# Nanobody variants against a Chryseobacterium TlpA family protein

Target, a TlpA disulfide reductase family protein from an unclassified Chryseobacterium: MKLSEIIKKNKYTMLDFWASWCMPCRAEFPNQRKAYEQYHQKGFEIYAVSLDDTMKSWLKALEKENTPWYNLVDVKGMKGNSTNSYGVNSIPATFLITQNGTIIASGDELRGNGLRKILKNLFK

Starting nanobody (VHH): QVQLVESGGGLVQAGGSLRLSCAASGFTISDYLAWWYRQAPGKEREWVAAINDDGSETWYADSVKGRFTISRDNAKNTVYLQMNSLKPEDTAVYYCNVQDPYNGVDADHYWGQGTQVTVSA

Predicted starting complex, target first:
Amino acid sequence: MKLSEIIKKNKYTMLDFWASWCMPCRAEFPNQRKAYEQYHQKGFEIYAVSLDDTMKSWLKALEKENTPWYNLVDVKGMKGNSTNSYGVNSIPATFLITQNGTIIASGDELRGNGLRKILKNLFK
Amino acid sequence: QVQLVESGGGLVQAGGSLRLSCAASGFTISDYLAWWYRQAPGKEREWVAAINDDGSETWYADSVKGRFTISRDNAKNTVYLQMNSLKPEDTAVYYCNVQDPYNGVDADHYWGQGTQVTVSA
């Protein structure tokens, strides 16, 4: 099962590029967790891809954060296929994707209360 | 058809041992990271052990370190979790997960259906 299949299974999917060393990424996890708790049953999913280059760093961060969504690693980090495909030059990088694969929001729009505000309007 | 199937769960007394197996079919597990997760009733799913594709490195959550051992036999297309010194708080459904760490958003990942482990006091 790949990201493309997860996107098709949900009404909206947030693709989240992060790493254990990205404190702004991890600082958003409480906001993302609130959105997930409120909207996951309605068809919202989070697909997190870590750009950590060591398994140890990623797994220690996951143990502490214990995020309930999809958690994958790309050991190629910023040089991997994902960052090229999505034009990611720095993290945090987030993309809100419709079931048809259309990106409808990204970046700063999804930080803080932004994600929940957008989802509130989408799930009306 | 791609499948991961866990087995080896059951009821055991505290201090006992169980060995879980995760058998892959329809694909070759040797290209994948492998994980054991668990989910206790009313709690979120958490990872407990991980192993890299050739088995040369393993990682454990603090709660199971020294008691659980993850291993793999790539020739048998199978991942194992040896659970020793079991405690009632280890009671959970245990899930196998595998993921390709090299292809980012194009990476395949798979979950098993889970196997129940119950540890009585």
């Amino acid at each position: 099962m790949k990201l493309s299949e997860i996107i098709k299974k949900n009404k909206y999917t947030m693709l989240d590029f992060w790493a254990s060393w990205c404190m702004p990424c991890r600082a958003e996890f409480p906001n993302q967790r609130k959105a997930y708790e409120q909207y996951h049953q309605k068809g919202f999913e989070i697909y997190a891809v870590s750009l950590d280059d060591t398994m140890k760093s990623w797994l220690k961060a996951l143990e502490k954060e214990n995020t309930p969504w999809y958690n994958l690693v790309d050991v190629k980090g910023m040089k991997g296929n994902s960052t090229n495909s999505y034009g990611v030059n720095s993290i945090p990088a987030t993309f809100l994707i419709t079931q048809n694969g259309t990106i409808i929001a990204s970046g700063d729009e999804l930080r803080g209360n932004g994600l929940r505000k957008i989802l509130k309007n989408l799930f009306k | 058809q791609v499948q991961l199937v866990e087995s080896g769960g059951g009821l055991v007394q505290a201090g006992g041992s169980l060995r879980l197996s995760c058998a892959a079919s329809g694909f070759t597990i040797s290209d994948y990271l492998a994980w054991w997760y668990r989910q206790a009733p009313g709690k979120e799913r958490e990872w407990v052990a991980a192993i890299n594709d050739d088995g040369s490195e393993t990682w454990y959550a603090d709660s199971v370190k020294g008691r659980f051992t993850i291993s793999r036999d790539n020739a048998k297309n199978t991942v194992y979790l040896q659970m020793n010194s079991l405690k009632p708080e280890d009671t959970a459904v245990y899930y196998c997960n595998v993921q390709d760490p090299y292809n980012g958003v194009d990476a395949d990942h798979y979950w098993g259906q889970g196997t129940q482990v119950t540890v009585s006091a």

Residues were numbered sequentially along each chain, without an antibody numbering scheme. The site included a helical patch of the target (Met55, Trp58, Leu59), which faced the binder's CDR1, CDR2 and framework. CDR3 met the target's N-terminus, strand residues such as Leu15, Tyr47 and Leu72, and the loop around Val75. All complexes were computer models, and all binding outcomes were predictions rather than measurements.

(1) The binder bearing p.Val105Ala was predicted to perform like the starting design. In CDR3, Val105 had rested against the target's Leu3, Leu15, Phe17, Ser82 and Tyr86. Alanine kept only the packing on Leu15 and the main-chain hydrogen bond to Ser82, so the fuller hydrophobic contact appeared dispensable. The edit was not kept.

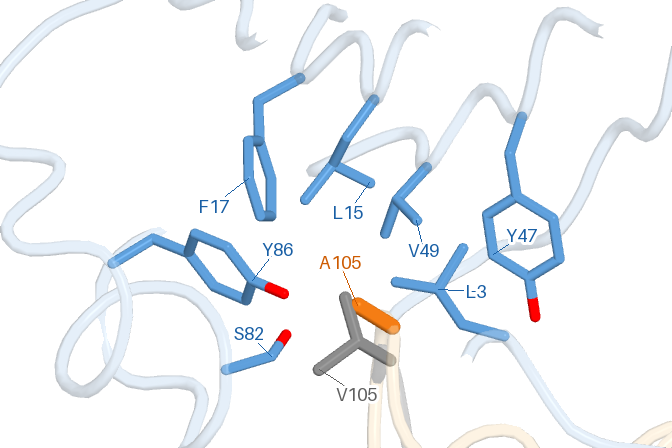
Binder edit p.Val105Ala near target Leu3, Leu15, Phe17, Ser82 and Tyr86, with the old side chain gray, the new one orange and target residues blue. These views use one predicted model apiece and draw its polar contacts as dashes; the text follows the consensus of the predictions, so the two can differ.

(2) Against the target, the p.Leu33Phe/p.Tyr110Trp variant was predicted to perform far better than the starting design. Phe33 in CDR1 lay against target Met55, as leucine had, and aromatic rings generally pair well with methionine. Trp110 in CDR3 made firmer contact with target Met1 than tyrosine had, and binder Asp108 gained a hydrogen bond to the Met1 backbone. This variant alone could not apportion the gain. It became the best design so far.

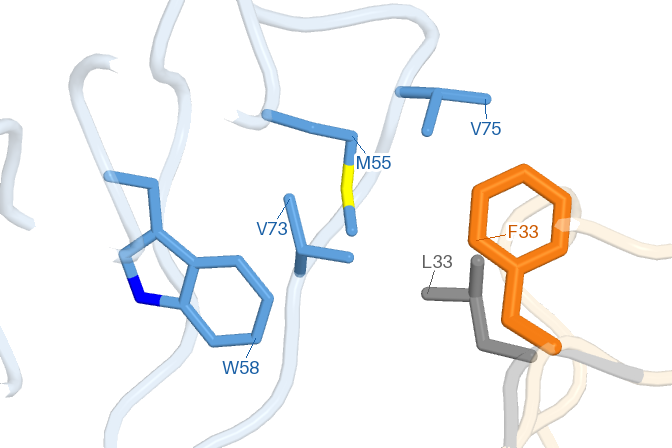
The p.Leu33Phe edit with target Met55, Trp58, Val73 and Val75.

(3) The p.Tyr102Val variant was predicted to bind far more loosely than the best design so far. The CDR3 tyrosine had leaned on target Val75, whereas valine only grazed that loop, and binder His109 lost its hydrogen bond to target Tyr47. The shorter side chain seemed unable to replace the ring's reach. The edit was discarded.

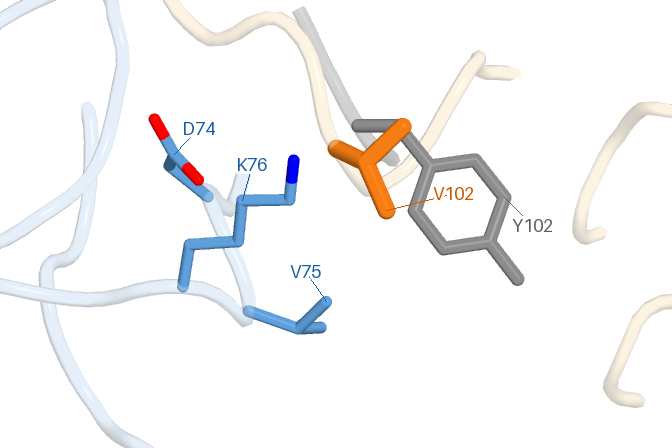
The p.Tyr102Val edit with target Asp74, Val75 and Lys76.

(4) For the p.Gly104Ala/p.Val105Ile variant, binding was expected to be weaker than that of the best design so far. In CDR3, Gly104 had only brushed target Asp74 and Ser82. Ala104 met target Val49 and Leu72 and hydrogen-bonded through its main chain to Tyr47, but Ile105 no longer reached Phe17 or Tyr86. Binder Pro101 and Asp108 also lost packing on target Val75 and Lys2, respectively. The added bulk may have shifted the loop, and neither edit was retained.

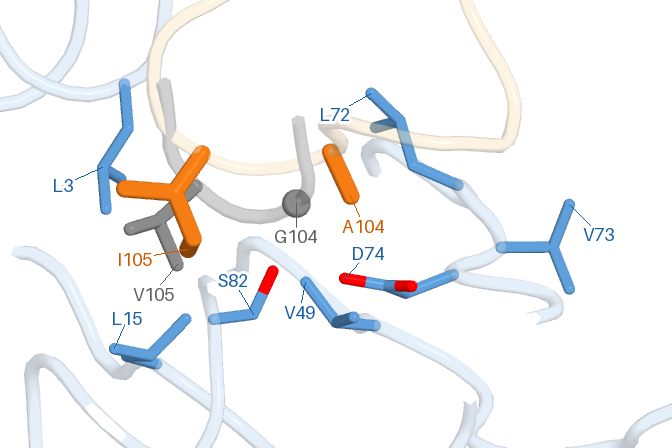
The p.Gly104Ala/p.Val105Ile edits with target Leu3, Leu15, Val49, Leu72 and Ser82.

(5) With p.Gly104Asn in place, the modeled binder fell far short of the best design so far. Asparagine made new contacts with target Tyr47, Leu72 and Val73. However, binder Val105 left target Leu15, and binder Asp108 lost its hydrogen bond to Met1 and its salt bridge with Lys2. This single edit suggested that glycine's small size or backbone freedom helped seat the rest of CDR3. Glycine was kept.

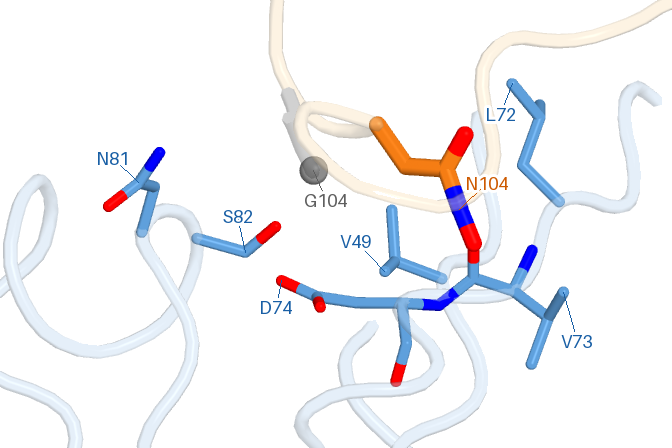
The p.Gly104Asn edit with target Val49, Leu72, Val73, Asp74 and Ser82.

(6) With p.Trp35Tyr, predicted binding improved over the best design so far. The CDR1 tyrosine retained tryptophan's contacts with target Met55 and Trp58 but not Leu59. Binder Trp47 also lost a hydrogen bond to the target's Leu59 backbone and its packing on Leu62. These losses did not explain the gain, although a smaller ring may have fitted the helix more comfortably. The edit was carried forward alongside Phe33 and Trp110.

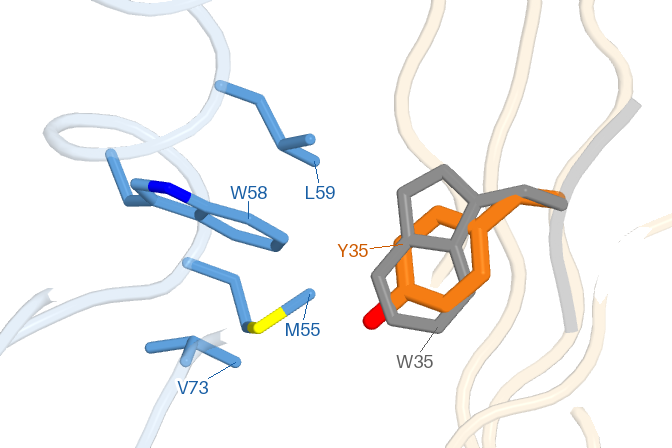
The p.Trp35Tyr edit with target Met55, Trp58, Leu59 and Val73.

(7) The binder bearing p.Gly104Arg/p.Val105Ala was predicted to underperform the best design so far by a wide margin. It adopted a different pose, in which Arg104 had no stable partner and Ala105, away from valine's hydrophobic patch, only skimmed target Asn66. Because Ala105 had been tolerated in the starting design, the long, charged arginine was the likelier cause. Both edits were dropped.

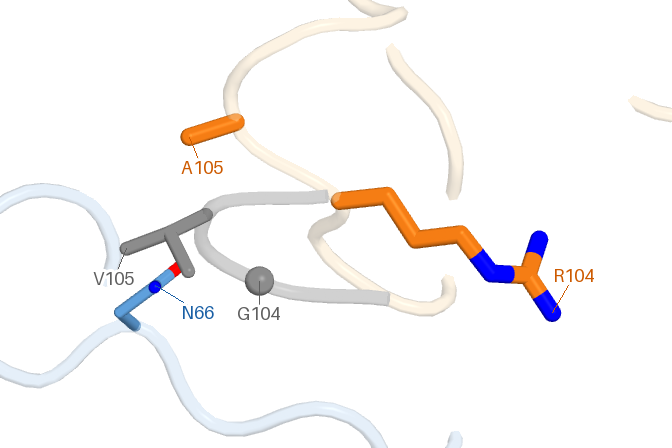
The p.Gly104Arg/p.Val105Ala edits with target Asn66, the old binder superposed on the new pose.

(8) Against the target, the p.Pro101Thr/p.Tyr102Phe variant performed worse in the model than the best design so far. Thr101 preserved proline's packing and main-chain hydrogen bond with target Val75 and added Val73. Phe102 stayed on Val75 and also reached Lys76, while binder Trp59 lost target Lys56. The mostly preserved contacts did not account for the decline, which might have reflected the loss of proline's rigidity or tyrosine's hydroxyl. The pair was not adopted.

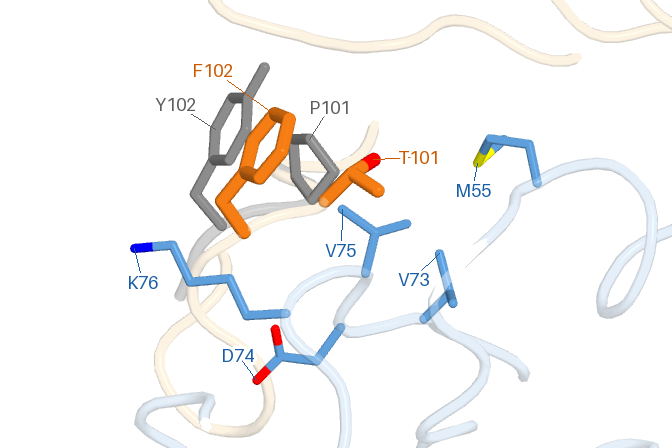
The p.Pro101Thr/p.Tyr102Phe edits with target Val73, Asp74, Val75 and Lys76.

(9) The p.Asp108Glu variant was probably indistinguishable in predicted affinity from the best design so far. The longer CDR3 acid still hydrogen-bonded to the target's Met1 backbone and remained near the like-charged Glu5, but gave up the packing and salt bridge with Lys2. That ion pair therefore seemed to contribute little by itself. Aspartate was retained.

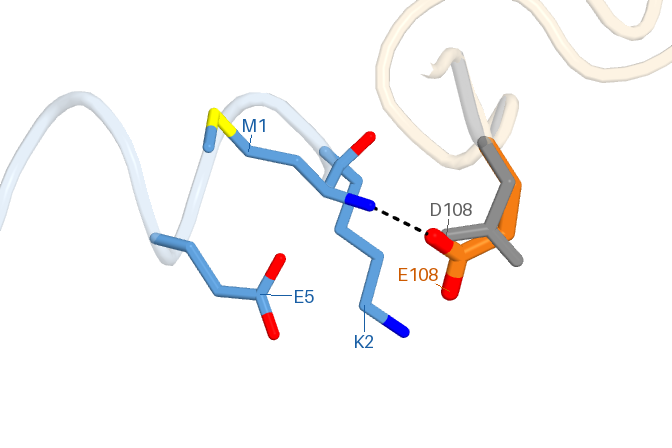
The p.Asp108Glu edit with target Met1, Lys2 and Glu5.

(10) For the p.Ala50Ser variant, binding was expected to be on par with that of the best design so far. Both small CDR2 residues sat at the fringe of target Leu59, and the added hydroxyl found no target partner. Alanine stayed.

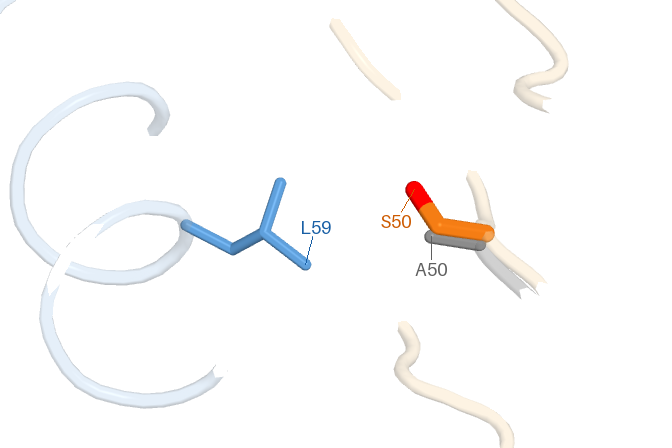
The p.Ala50Ser edit with target Leu59.

(11) With p.Gly104Ser/p.Val105Thr in place, the binder was predicted to underperform the best design so far. Both new residues hydrogen-bonded to target Ser82, and Ser104 also engaged Tyr47, Val49 and Leu72. Unlike valine, the more polar Thr105 did not pack against target Leu15, Phe17 or Tyr86. Binder Asp108 lost its salt bridge, and binder His109 lost its packing on target Met1. The new hydrogen bonds apparently did not compensate for a disturbed loop, and the edits were set aside.

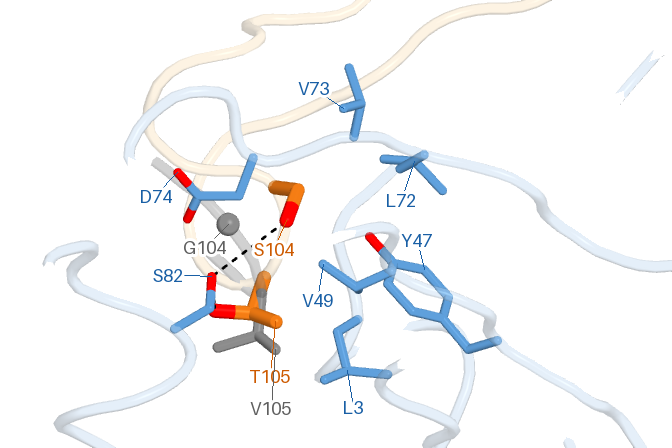
The p.Gly104Ser/p.Val105Thr edits with target Leu3, Tyr47, Val49, Leu72 and Ser82.

(12) With p.Gly104Asn/p.Ala107Phe, predicted binding weakened relative to the best design so far. Asn104 merely brushed target Asn81. Phe107, replacing a CDR3 alanine that had made little contact, lay against target Tyr47, Val49 and Ser82. Binder Asp106 gained hydrogen bonds to target Ser4, but binder Val105 lost Leu3, Leu15 and Phe17, suggesting that the loop had rearranged around the ring. Neither edit was kept.

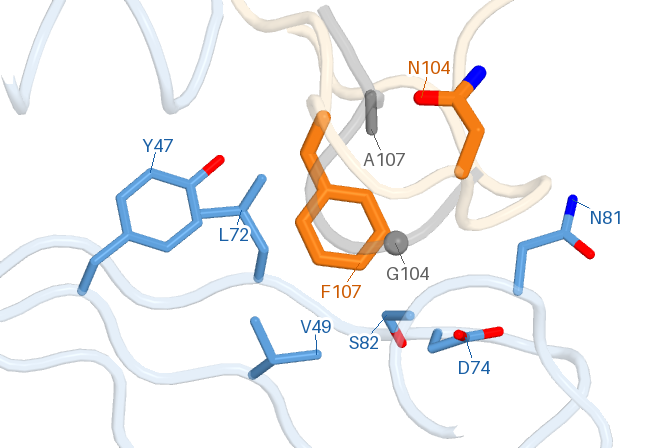
The p.Gly104Asn/p.Ala107Phe edits with target Tyr47, Val49, Leu72, Asn81 and Ser82.

(13) The binder bearing p.Trp59Tyr/p.Asp100Arg was predicted to fall far below the best design so far. Tyr59 in CDR2 kept tryptophan's contacts with target Met55, Lys56 and Leu59, and Arg100 in CDR3, like aspartate, scarcely met target Val73. Elsewhere, binder His109 lost its hydrogen bond to target Tyr47, and binder Glu44 approached the like-charged target Glu37. Either the smaller ring or the charge reversal could have been responsible, and both were discarded.

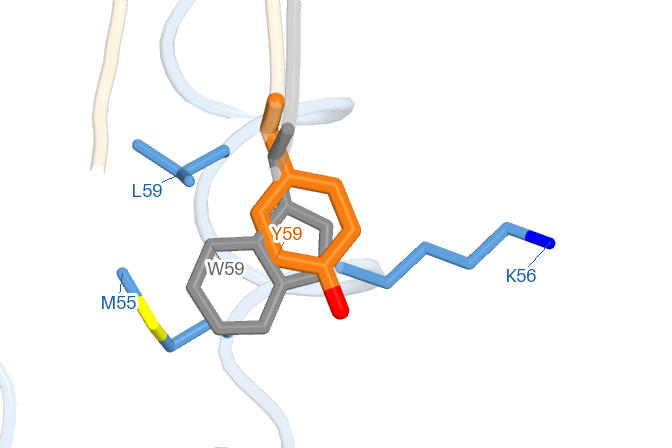
The p.Trp59Tyr edit with target Met55, Lys56 and Leu59.

(14) Against the target, the p.Trp110Tyr variant was computed to perform on par with the best design so far. In this background, both rings only grazed target Met1. Since restoring the original tyrosine cost little, Phe33 was the likelier source of the gain in variant 2. Trp110 remained in place.

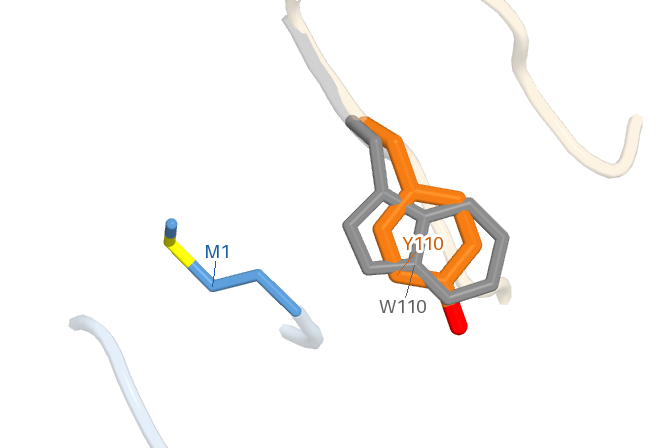
The p.Trp110Tyr edit with target Met1.

(15) The p.Ala107Leu variant was predicted to bind more loosely than the best design so far. Leucine packed against target Leu72, which alanine had only brushed, but binder Asp108 lost its salt bridge with Lys2 and binder His109 its hydrogen bond to Tyr47. As in variant 12, a larger residue here appeared to disturb neighboring CDR3 contacts. Alanine was retained.

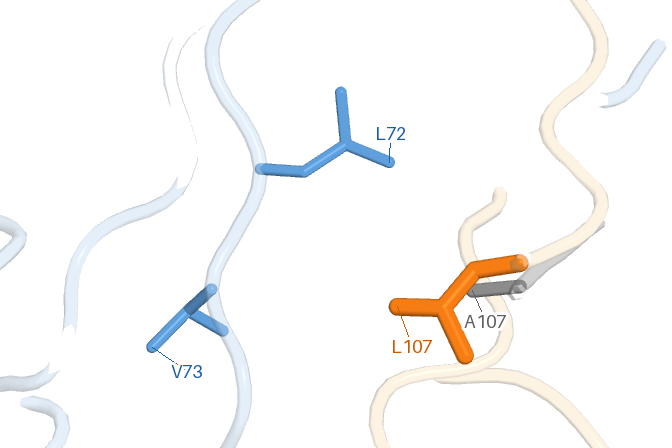
The p.Ala107Leu edit with target Leu72 and Val73.

(16) For the p.Phe33Tyr variant, binding was expected to match that of the best design so far. Both rings rested on target Met55, and the hydroxyl added no contact, consistent with the ring being the useful feature. Phenylalanine was kept.

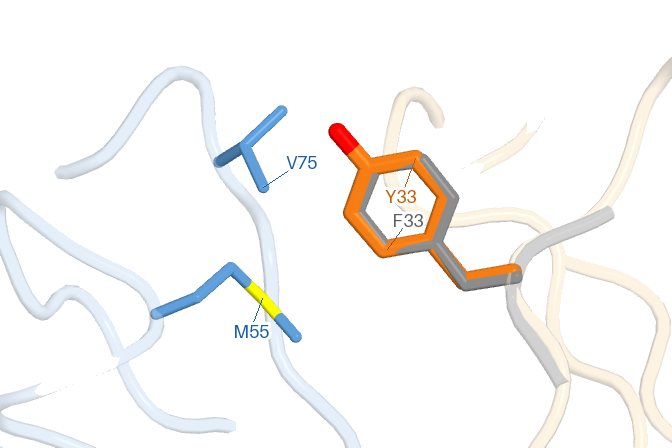
The p.Phe33Tyr edit with target Met55 and Val75.

The best design overall was variant 6, carrying p.Leu33Phe/p.Trp35Tyr/p.Tyr110Trp. Its interface was modeled with confidence, and it was predicted to bind far better than the starting design.

Final sequence: QVQLVESGGGLVQAGGSLRLSCAASGFTISDYFAYWYRQAPGKEREWVAAINDDGSETWYADSVKGRFTISRDNAKNTVYLQMNSLKPEDTAVYYCNVQDPYNGVDADHWWGQGTQVTVSA

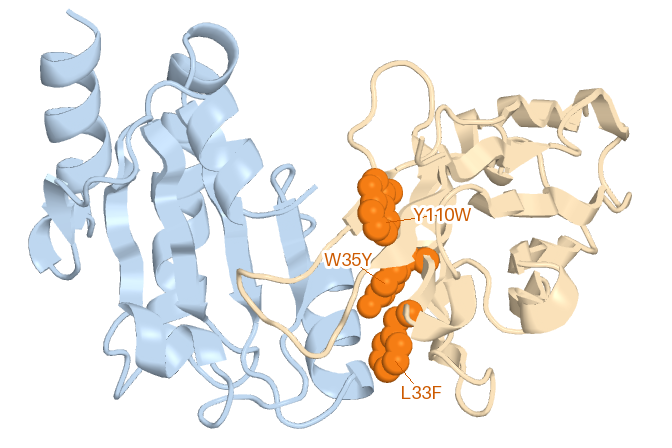
The final complex, with the target pale blue, the binder pale orange and side chains that differ from the start shown as orange spheres.

On the target's helical patch, the predictions favored aromatic binder residues: phenylalanine or tyrosine at position 33 against Met55, and tyrosine over tryptophan at 35 against Met55 and Trp58. Binder Trp47 and Trp59 completed this face, although neither was edited alone.

In CDR3, the predictions favored keeping Pro101 and Tyr102 against target Val75, glycine at 104 and alanine at 107. Binder His109 contacted target Met1, Tyr47, Tyr70 and Leu72. It was never edited, but its hydrogen bond to Tyr47 was lost in several variants predicted to be weaker. There was more latitude at binder positions 105 (valine or alanine), 108 (either acid), 110 (tyrosine or tryptophan) and 50 (alanine or serine).

The predictions argued against any tested side chain at 104, bulk at 107, valine at 102, and the pairing of Tyr59 with Arg100. New contacts at 104 and 107 repeatedly came at the expense of neighboring ones, so this target appeared to favor an undisturbed CDR3 combined with well-sized aromatic rings in CDR1.